The target is a tetratricopeptide repeat protein from Acinetobacter.

Target sequence: ITLVQLDQSEKAVQVYDELISQFKDSKIEEIQGILAKAYFNNGVALGDLDQSEKAVQVYAEFISQFKDSKNEEIQDAITRATKKIARNKL

Starting antibody Fv, with heavy (HC) and light (LC) chains each numbered sequentially: VH: QVQLVQSGAEVKKPGASVKVSCKASGYTFTRYYISWVRQAPGQGLEWMGWIDTKNGNTSYNQKLQGRVTMTTDTSTSTAYMELRSLRSDDTAVYYCARNARRESPYFAYWGQGTLVTVSS VL: DIVMTQSPDSLAVSLGERATINCKSSQSLRDPFYGGDKVTWYQQKPGQPPKLLIYWASVRASGVPDRFSGSGSGTDFTLTISSLQAEDVAVYYCQSSDDDGTTFGQGTKLEIK

Here is the predicted structure of the unmutated complex.
């Protein structure tokens, strides 16, 4: 159960920003998975807060960082993030 | 306090159209989707579709065969659902509902319902 | 399209006893990035709109008594009322949701035995 699921989006953004800042340069595969989830869920939390420009930024960073991932779940999340960018720009 | 107040009951003949309104108050209208859900007498809930109130984008239940149109008027914080080519099995209570959060499609707030009766 | 199938269609339970309502989806409702299952439970009393009880399979909505709990994962989900009260007589619906839409189960009518 995440902070986003618990309807605490402001706290979620803080936690995810800290995770991204701390781990963005790690090459360890398990940490890459945690980082991918942090990027994606940060975008969702920002969308919940109606911070559309920041949400688009975070989703774009997610896509750029993980575009070459071999992980099927991450590639599916990239597809979802792309749709969310389009939704937040309209 | 979040409120969704719907227009009054309607009686229609087969082949007609009905347009139900849902006036929202107590929150920023464009931050949340509005969904429409109907319930025939003695039957279960059927999702009809939702509308993104910020940009007007919609997603409809394909089982309604393109007979439904959802719109909004942001100046009055009002959502509308129009159902065309009415049949007797469209007799139902029609609800509007708001998602709990913009990105989460579960319904925390519901209108009082609008009975639409379709009879010859 | 996801199909949500509830069981039983109706249920009679004595006051103070446990009521269990099941919901099965035609495909997994697990969201690997959010972490959790996209299942919601609603209570509906006659003449009233549905009331949100449980979301994300197990999170109680604000104001919902602790006797209501949700559990399950993947395709099999359960709503439990640990000690049935008279005011719990209602029809209960499960719901699945994704980015494109939502589907309700057919409902389960709960009565006092």
């Amino acid at each position: 159960i995440t902070l986003v699921q618990l309807d605490q989006s402001e706290k979620a953004v803080q936690v995810y920003d800290e995770l991204i800042s701390q781990f963005k340069d790690s090459k360890i595969e398990e940490i890459q998975g945690i980082l991918a989830k942090a990027y994606f869920n940060n975008g969702v939390a920002l969308g919940d807060l109606d911070q559309s420009e920041k949400a688009v930024q975070v989703y774009a960073e997610f896509i750029s960082q993980f575009k070459d991932s071999k992980n099927e779940e991450i590639q599916d999340a990239i597809t979802r993030a792309t749709k969310k960018i389009a939704r937040n720009k309209l | 306090q979040v409120q969704l107040v719907q227009s009054g009951a309607e009686v229609k003949k087969p082949g007609a159209s009905v347009k139900v309104s849902c006036k929202a108050s107590g929150y920023t209208f464009t931050r949340y989707y509005i969904s429409w859900v109907r319930q025939a007498p003695g039957q279960g809930l059927e999702w009809m579709g939702w509308i993104d109130t910020k940009n007007g984008n919609t997603s409809y239940n394909q089982k309604l065969q393109g007979r439904v149109t959802m719109t909004t008027d942001t100046s009055t914080s009002t959502a509308y659902m129009e159902l065309r080519s009415l049949r007797s099995d469209d007799t139902a209570v029609y609800y509007c509902a708001r998602n709990a959060r913009r990105e989460s499609p579960y319904f925390a707030y519901w209108g009082q319902g609008t009975l639409v009766t379709v009879s010859s | 399209d996801i199909v949500m199938t509830q069981s039983p269609d109706s249920l009679a339970v004595s006051l103070g006893e446990r009521a269990t309502i099941n919901c099965k989806s035609s495909q997994s409702l697990r969201d690997p990035f959010y972490g959790g299952d996209k299942v919601t439970w609603y209570q509906q009393k006659p003449g009233q709109p549905p009331k949100l009880l449980i979301y994300w399979a197990s999170v109680r909505a604000s104001g919902v008594p602790d006797r209501f709990s949700g559990s399950g994962s993947g395709t099999d989900f359960t709503l439990t009322i640990s000690s049935l009260q008279a005011e719990d007589v209602a029809v209960y619906y499960c719901q699945s949701s994704d980015d494109d839409g939502t589907t309700f189960g057919q409902g389960t009518k709960l009565e006092i035995k």

All structures and outcomes here are computed predictions, and real binding may differ.

What happens with glycine in place of HC Arg101 and lysine in place of LC Tyr34? The arginine, in CDR-H3, forms salt bridges with the target's Asp7 and Asp48 and a hydrogen bond to its Val4 backbone. The tyrosine, in CDR-L1, rests against the target's Val44.

Result: The candidate ranks about the same, so the starting design remains the running best. Glycine only grazes Asp48, while lysine still reaches Val44. A new backbone hydrogen bond from HC Arg102 to Asp48 may offset the lost salt bridges.

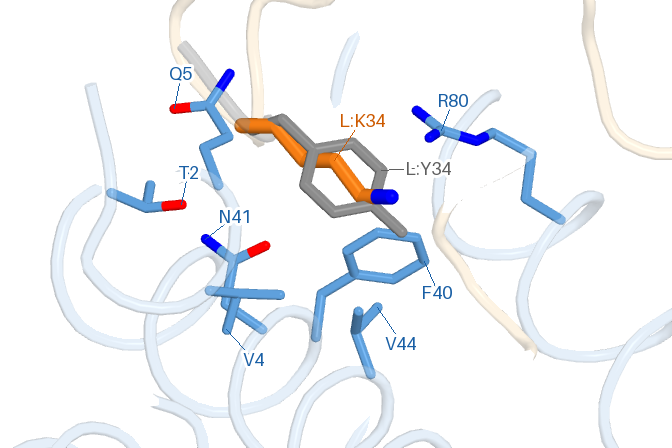
Lysine (orange) in place of LC Tyr34 (gray), with target residues in blue, including Phe40, Asn41 and Val44. In every panel, a dashed line is a polar contact in that particular model; the text follows the consensus of the predictions, so the two can differ.

How does the design respond to tryptophan in place of HC Pro105, a CDR-H3 residue with no steady target contact?

Result: The modelled interface improves, making this the running best. Tryptophan only brushes the target's Arg87, but HC Trp50 now lies against that arginine too. The large ring may help organize an aromatic surface suited to arginine's flat charged group.

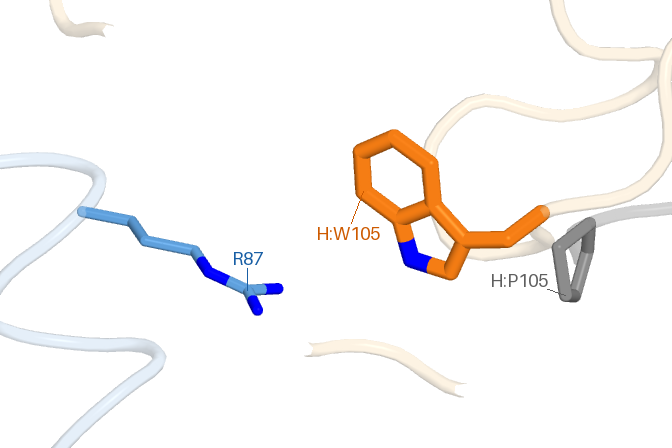
Tryptophan in place of HC Pro105, with target Arg87.

What about isoleucine in place of HC Arg101 and aspartate in place of LC Tyr34? The arginine still pairs with the target's Asp7 and Asp48, and the tyrosine now touches its Val4, Gln5 and Val44.

Result: This candidate ranks worse and is dropped. Isoleucine meets Gln5 and Asp48, but aspartate hardly reaches Asn41. Val44 loses contact with both LC position 34 and HC Glu103, suggesting that a short, charged side chain covers this nonpolar spot poorly.

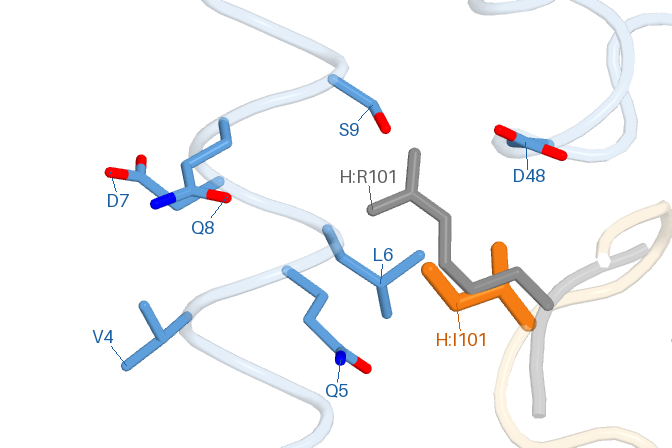
Isoleucine in place of HC Arg101, with target Val4, Gln5, Asp7 and Asp48.

What follows from proline in place of HC Thr53 and arginine in place of LC Lys38? The threonine, in CDR-H2, has no steady target contact, and the lysine sits near the target's like-charged Arg80.

Result: The pair is expected to enhance affinity, and both edits enter the running best. Proline makes no steady contact and the like charges remain close, though HC Arg102 gains a hydrogen bond to the target's Asn88. Proline may stiffen its loop, but the contacts do not clearly explain the gain.

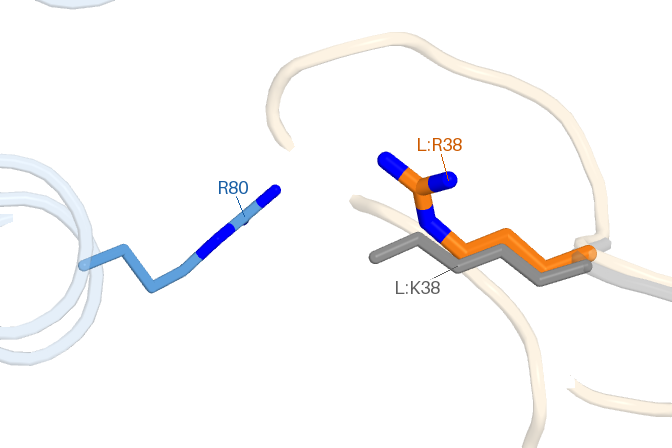
Arginine in place of LC Lys38, with target Arg80.

How do glutamate in place of HC Asp52 and phenylalanine in place of LC Tyr34 fare? The aspartate has no steady target contact, while the tyrosine leans on the target's Val44.

Result: The modelled interface deteriorates sharply, and neither edit is kept. Phenylalanine touches Val4, Gln5, Asn41 and Val44, and glutamate finds no steady partner. Hydrogen bonds from HC Asn55 to the Arg87 backbone and from HC Arg102 to Asn88 disappear, so the longer glutamate may disturb CDR-H2.

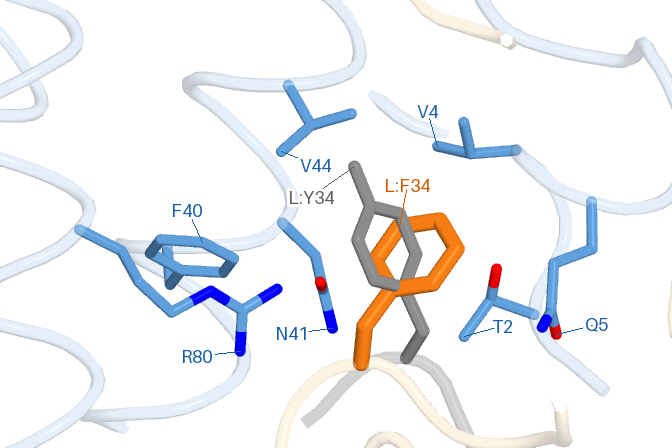
Phenylalanine in place of LC Tyr34, with target Val4, Gln5, Asn41 and Val44.

What comes of methionine in place of HC Tyr33 and tyrosine in place of HC Arg102? The old residues hydrogen-bond to the target's Arg87 and Asn88, respectively.

Result: The candidate ranks far worse, leaving the running best unchanged. Both new side chains lie against Arg87 without hydrogen bonding, and HC Trp50 and HC Asn57 lose their hold on it. The edits may crowd this part of the site.

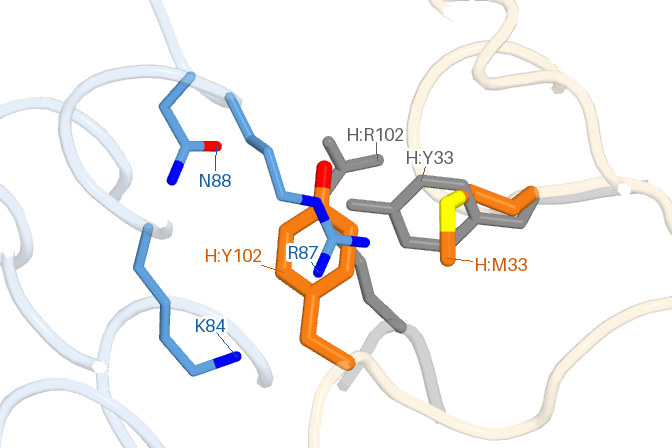
Methionine in place of HC Tyr33 and tyrosine in place of HC Arg102, with the old binder overlaid on the new pose beside target Lys84, Arg87 and Asn88.

What if CDR-H2 has isoleucine in place of HC Asp52 and serine in place of HC Asn55? The aspartate lacks a steady target partner, whereas the asparagine hydrogen-bonds to the target's Arg87 backbone.

Result: These edits are expected to reduce affinity and are discarded. Isoleucine touches Arg87 and serine touches Leu90, but the backbone bond goes, as does that of HC Asn57. HC Arg102 takes over Asp50 and Ser52 on the target from HC Lys54. Asp52 may support its loop from within, although it is never edited alone.

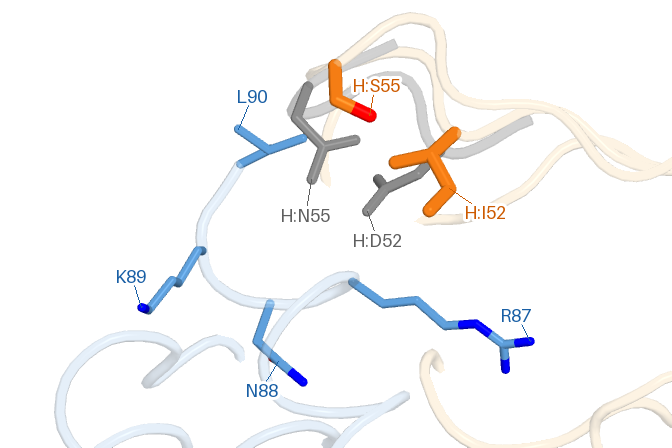
Isoleucine in place of HC Asp52 and serine in place of HC Asn55, with target Arg87 through Leu90.

What is the effect of tryptophan in place of HC Tyr33 and histidine in place of HC Arg102, the residues that hydrogen-bond to the target's Arg87 and Asn88?

Result: Predicted affinity is greatly reduced, so the running best stands. Tryptophan scarcely meets Arg87, histidine lies against Gly47, and HC Arg101 loses Val4 and its salt bridge to Asp48. A ring at HC position 102 may be a poor substitute for arginine's flexible reach, though the tryptophan could equally be responsible.

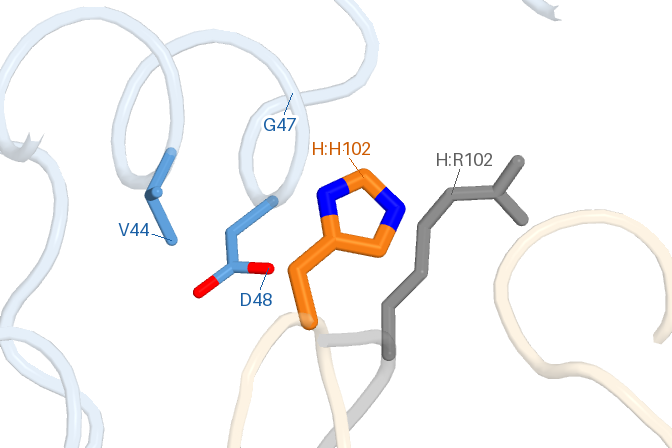
Histidine in place of HC Arg102, with the old binder overlaid on the new pose beside target Val44, Gly47 and Asp48.

Where do leucine in place of HC Arg101 and leucine in place of LC Tyr34 lead? The arginine engages the target's Val4, Asp7 and Asp48, and the tyrosine touches its Val44.

Result: This candidate ranks better and becomes the running best. HC Leu101 settles against Gln5, Leu6 and Asp48, and LC Leu34 against Phe40, Asn41 and Val44. LC Asp100 gains a salt bridge to Arg87, while HC Tyr33 loses its hydrogen bond there. A closer nonpolar fit probably outweighs the lost polar contacts, but neither leucine can be credited alone.

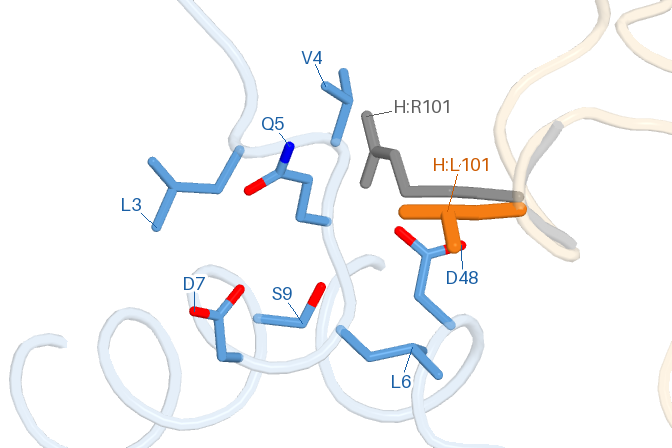
Leucine in place of HC Arg101, with target Gln5, Leu6, Asp7 and Asp48.

What now of glycine in place of HC Leu101 and lysine in place of LC Leu34? The first leucine covers the target's Gln5, Leu6 and Asp48, and the second its Phe40, Asn41 and Val44.

Result: The modelled interface deteriorates markedly, and the leucines stay. Glycine only skims Asp48, and lysine retains just Val44. The same residues made little difference to the starting design, but here they remove contacts with Leu6 and Phe40, which likely explains the cost.

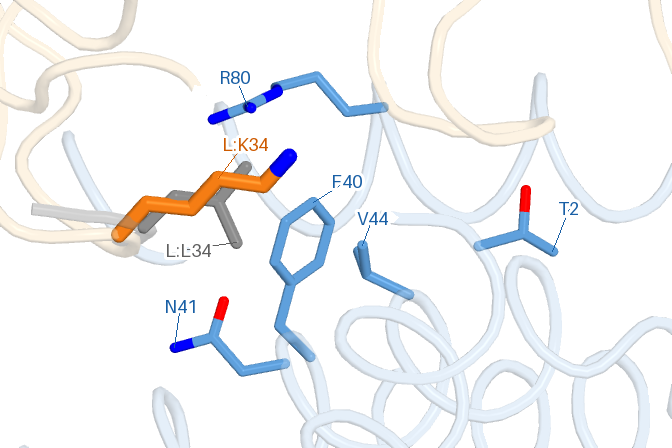
Lysine in place of LC Leu34, with target Phe40, Asn41 and Val44.

What changes with glutamine in place of HC Asn55 and asparagine in place of LC Pro32? HC Asn55 hydrogen-bonds to the target's backbone at Arg87 and Lys89, and the proline rests on its Glu73.

Result: The pair ranks worse and is set aside. The new asparagine adds a hydrogen bond to Glu73, but glutamine trades the backbone bonds for simple contact with Asn88 and Leu90. Its extra carbon probably carries the amide out of position.

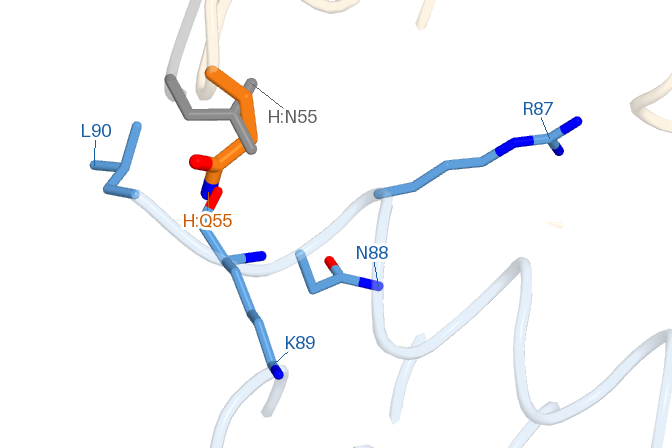
Glutamine in place of HC Asn55, with target Arg87 through Leu90.

How does a candidate with phenylalanine in place of HC Tyr106 and alanine in place of LC Phe33 compare? The tyrosine has no steady target contact. LC Phe33 sits among the target's Ala36, Lys37, Phe40, Phe62, Glu73, Ile74 and Ala77.

Result: It ranks far worse and is not kept. Alanine preserves only the Phe40 contact and a backbone hydrogen bond to Asn41, and LC Leu34 slips off Phe40 and Val44. HC position 106 still has no steady contact, so emptying a largely hydrophobic pocket between helices is the likelier cause.

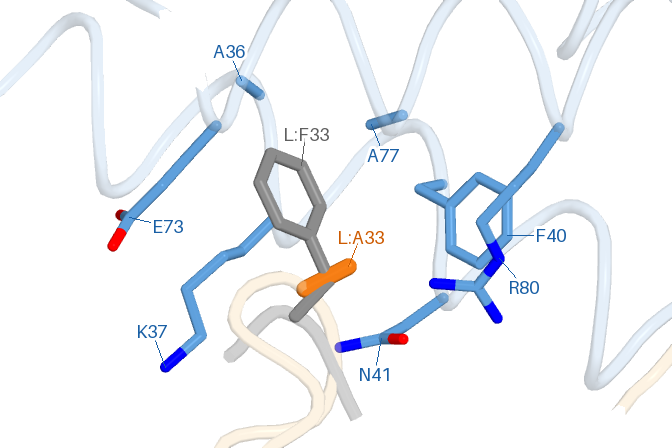
Alanine in place of LC Phe33, with target Ala36, Lys37, Phe40, Glu73 and Ala77.

What do lysine in place of HC Tyr32 and asparagine in place of LC Asp31 bring? The tyrosine grazes the target's Leu6, and the aspartate forms a salt bridge with its Arg80.

Result: The edits are expected to reduce affinity, so the running best holds. Lysine pairs with the target's Asp50, but HC Lys54 loses that same partner, and neutral asparagine lets go of Arg80. One salt bridge seems merely to change hands while another is lost.

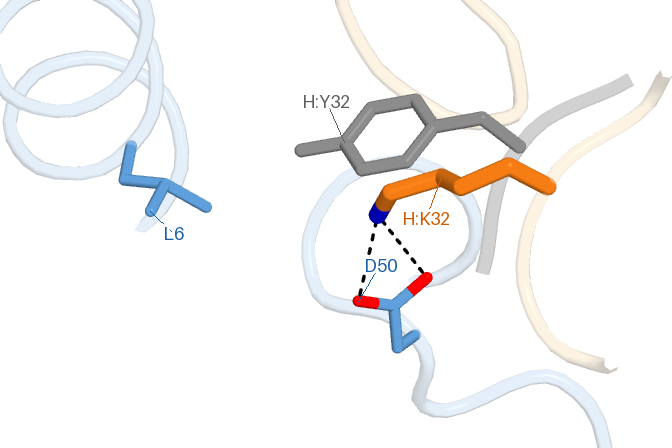
Lysine in place of HC Tyr32, with target Leu6 and Asp50.

What about valine in place of HC Asn57, which hydrogen-bonds to the target's Arg87 backbone?

Result: The ranking is essentially unchanged, and asparagine stays. Valine cannot make that bond and only brushes Arg87, whose salt bridge with LC Asp100 gives way to one with HC Glu103. The asparagine's bond appears dispensable, perhaps because Arg87 has other partners.

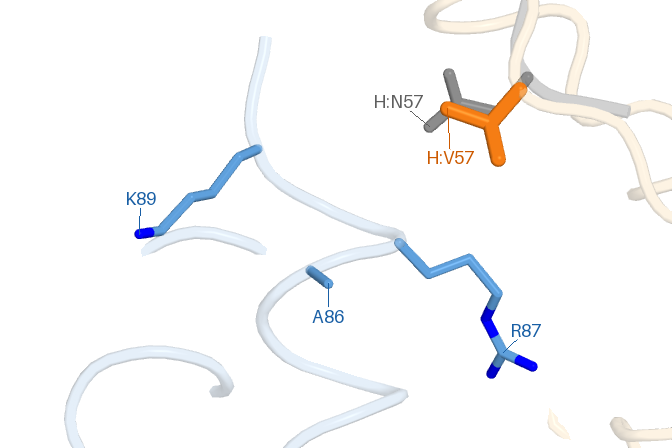
Valine in place of HC Asn57, with target Ala86, Arg87 and Lys89.

What happens with serine in place of LC Pro32 and glutamate in place of LC Asp99? The proline touches the target's Glu73. The aspartate, in CDR-L3, forms salt bridges with its Lys84 and Arg87 and a backbone hydrogen bond to Arg87.

Result: The modelled interface holds level, and the edits are not adopted. Serine makes only faint contact with Lys37 and Glu73. Glutamate loses the backbone bond but keeps the salt bridges, suggesting that charge matters more than length here.

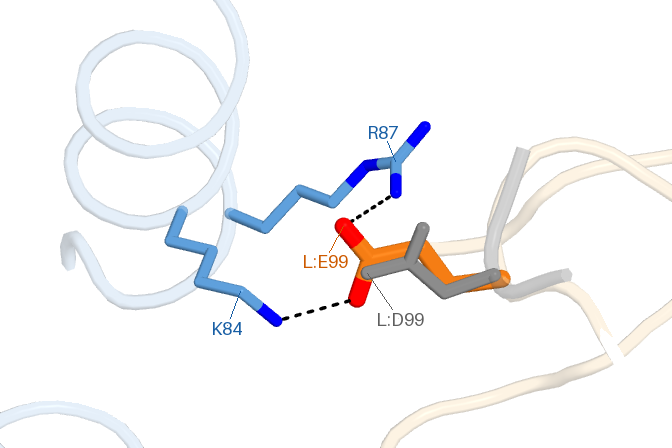
Glutamate in place of LC Asp99, with target Lys84 and Arg87.

How do arginine in place of HC Lys54 and glycine in place of HC Leu101 play out? The lysine pairs with the target's Asp50 and touches its Leu90, while the leucine lies against Gln5, Leu6 and Asp48.

Result: This candidate ranks worse and is dropped. Arginine keeps lysine's contacts and adds hydrogen bonds to the target's Ser52 and Arg87 backbone. Glycine, however, gives up nearly all that leucine touched, which probably outweighs those gains.

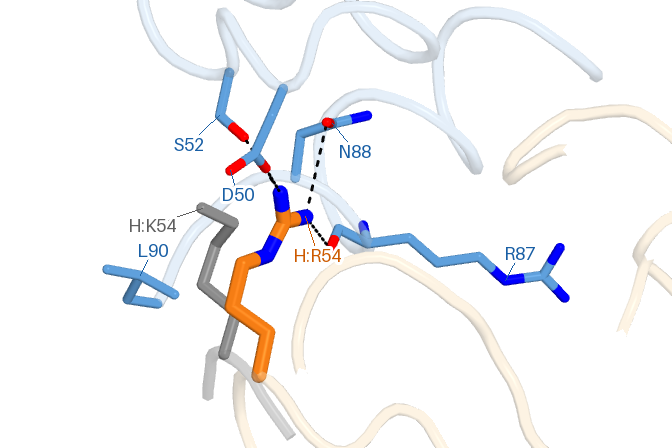
Arginine in place of HC Lys54, with target Asp50, Ser52, Arg87 and Leu90.

What follows from aspartate in place of HC Ser104 and alanine in place of LC Asp31? The serine lightly touches the target's Asp48, and LC Asp31 pairs with its Arg80.

Result: The modelled interface deteriorates, and the running best is retained. The new aspartate sits near the like-charged Asp48, and alanine cannot pair with Arg80, although LC Asp98 steps in. Repulsion and the loss of the original salt bridge may both contribute.

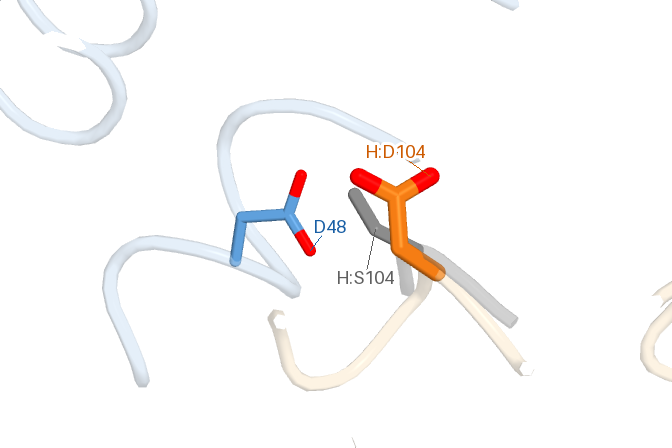
Aspartate in place of HC Ser104, with target Asp48.

The best design overall ranks far better than the start. It carries proline in place of HC Thr53, leucine in place of HC Arg101, tryptophan in place of HC Pro105, leucine in place of LC Tyr34 and arginine in place of LC Lys38.

Its sequence: VH: QVQLVQSGAEVKKPGASVKVSCKASGYTFTRYYISWVRQAPGQGLEWMGWIDPKNGNTSYNQKLQGRVTMTTDTSTSTAYMELRSLRSDDTAVYYCARNALRESWYFAYWGQGTLVTVSS VL: DIVMTQSPDSLAVSLGERATINCKSSQSLRDPFLGGDRVTWYQQKPGQPPKLLIYWASVRASGVPDRFSGSGSGTDFTLTISSLQAEDVAVYYCQSSDDDGTTFGQGTKLEIK

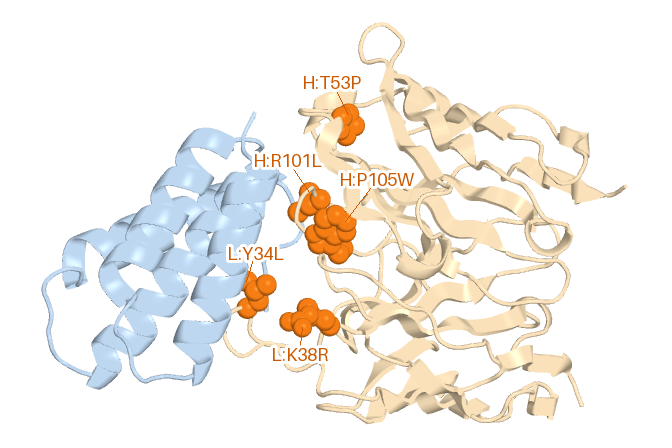
The whole final complex, with the target pale blue, the binder pale orange and side chains that differ from the start as orange spheres.

For this target, the predictions favor a nonpolar anchor surrounded by well-placed charges, though most of the evidence comes from paired edits. They favor phenylalanine at LC 33 to fill the pocket around the target's Phe40 and Ile74, with leucines at LC 34 and HC 101 to cover its Val44 and Leu6. Acids at LC 31, 99 and 100 and HC 103 suit the target's Arg80, Lys83, Lys84 and Arg87, while a positive charge at HC 54 suits its Asp50. Toward the target's C-terminus, they favor asparagine at HC 55 for backbone hydrogen bonds, arginine at HC 102 for Asn88 and tryptophan at HC 105 near Arg87.

HC 57 and LC 32 appear more tolerant. The predictions argue against shrinking the nonpolar anchors, neutralizing LC Asp31, adding an acid at HC 104 beside the target's Asp48, replacing HC Asp52, or changing HC Tyr33 and HC Arg102 together.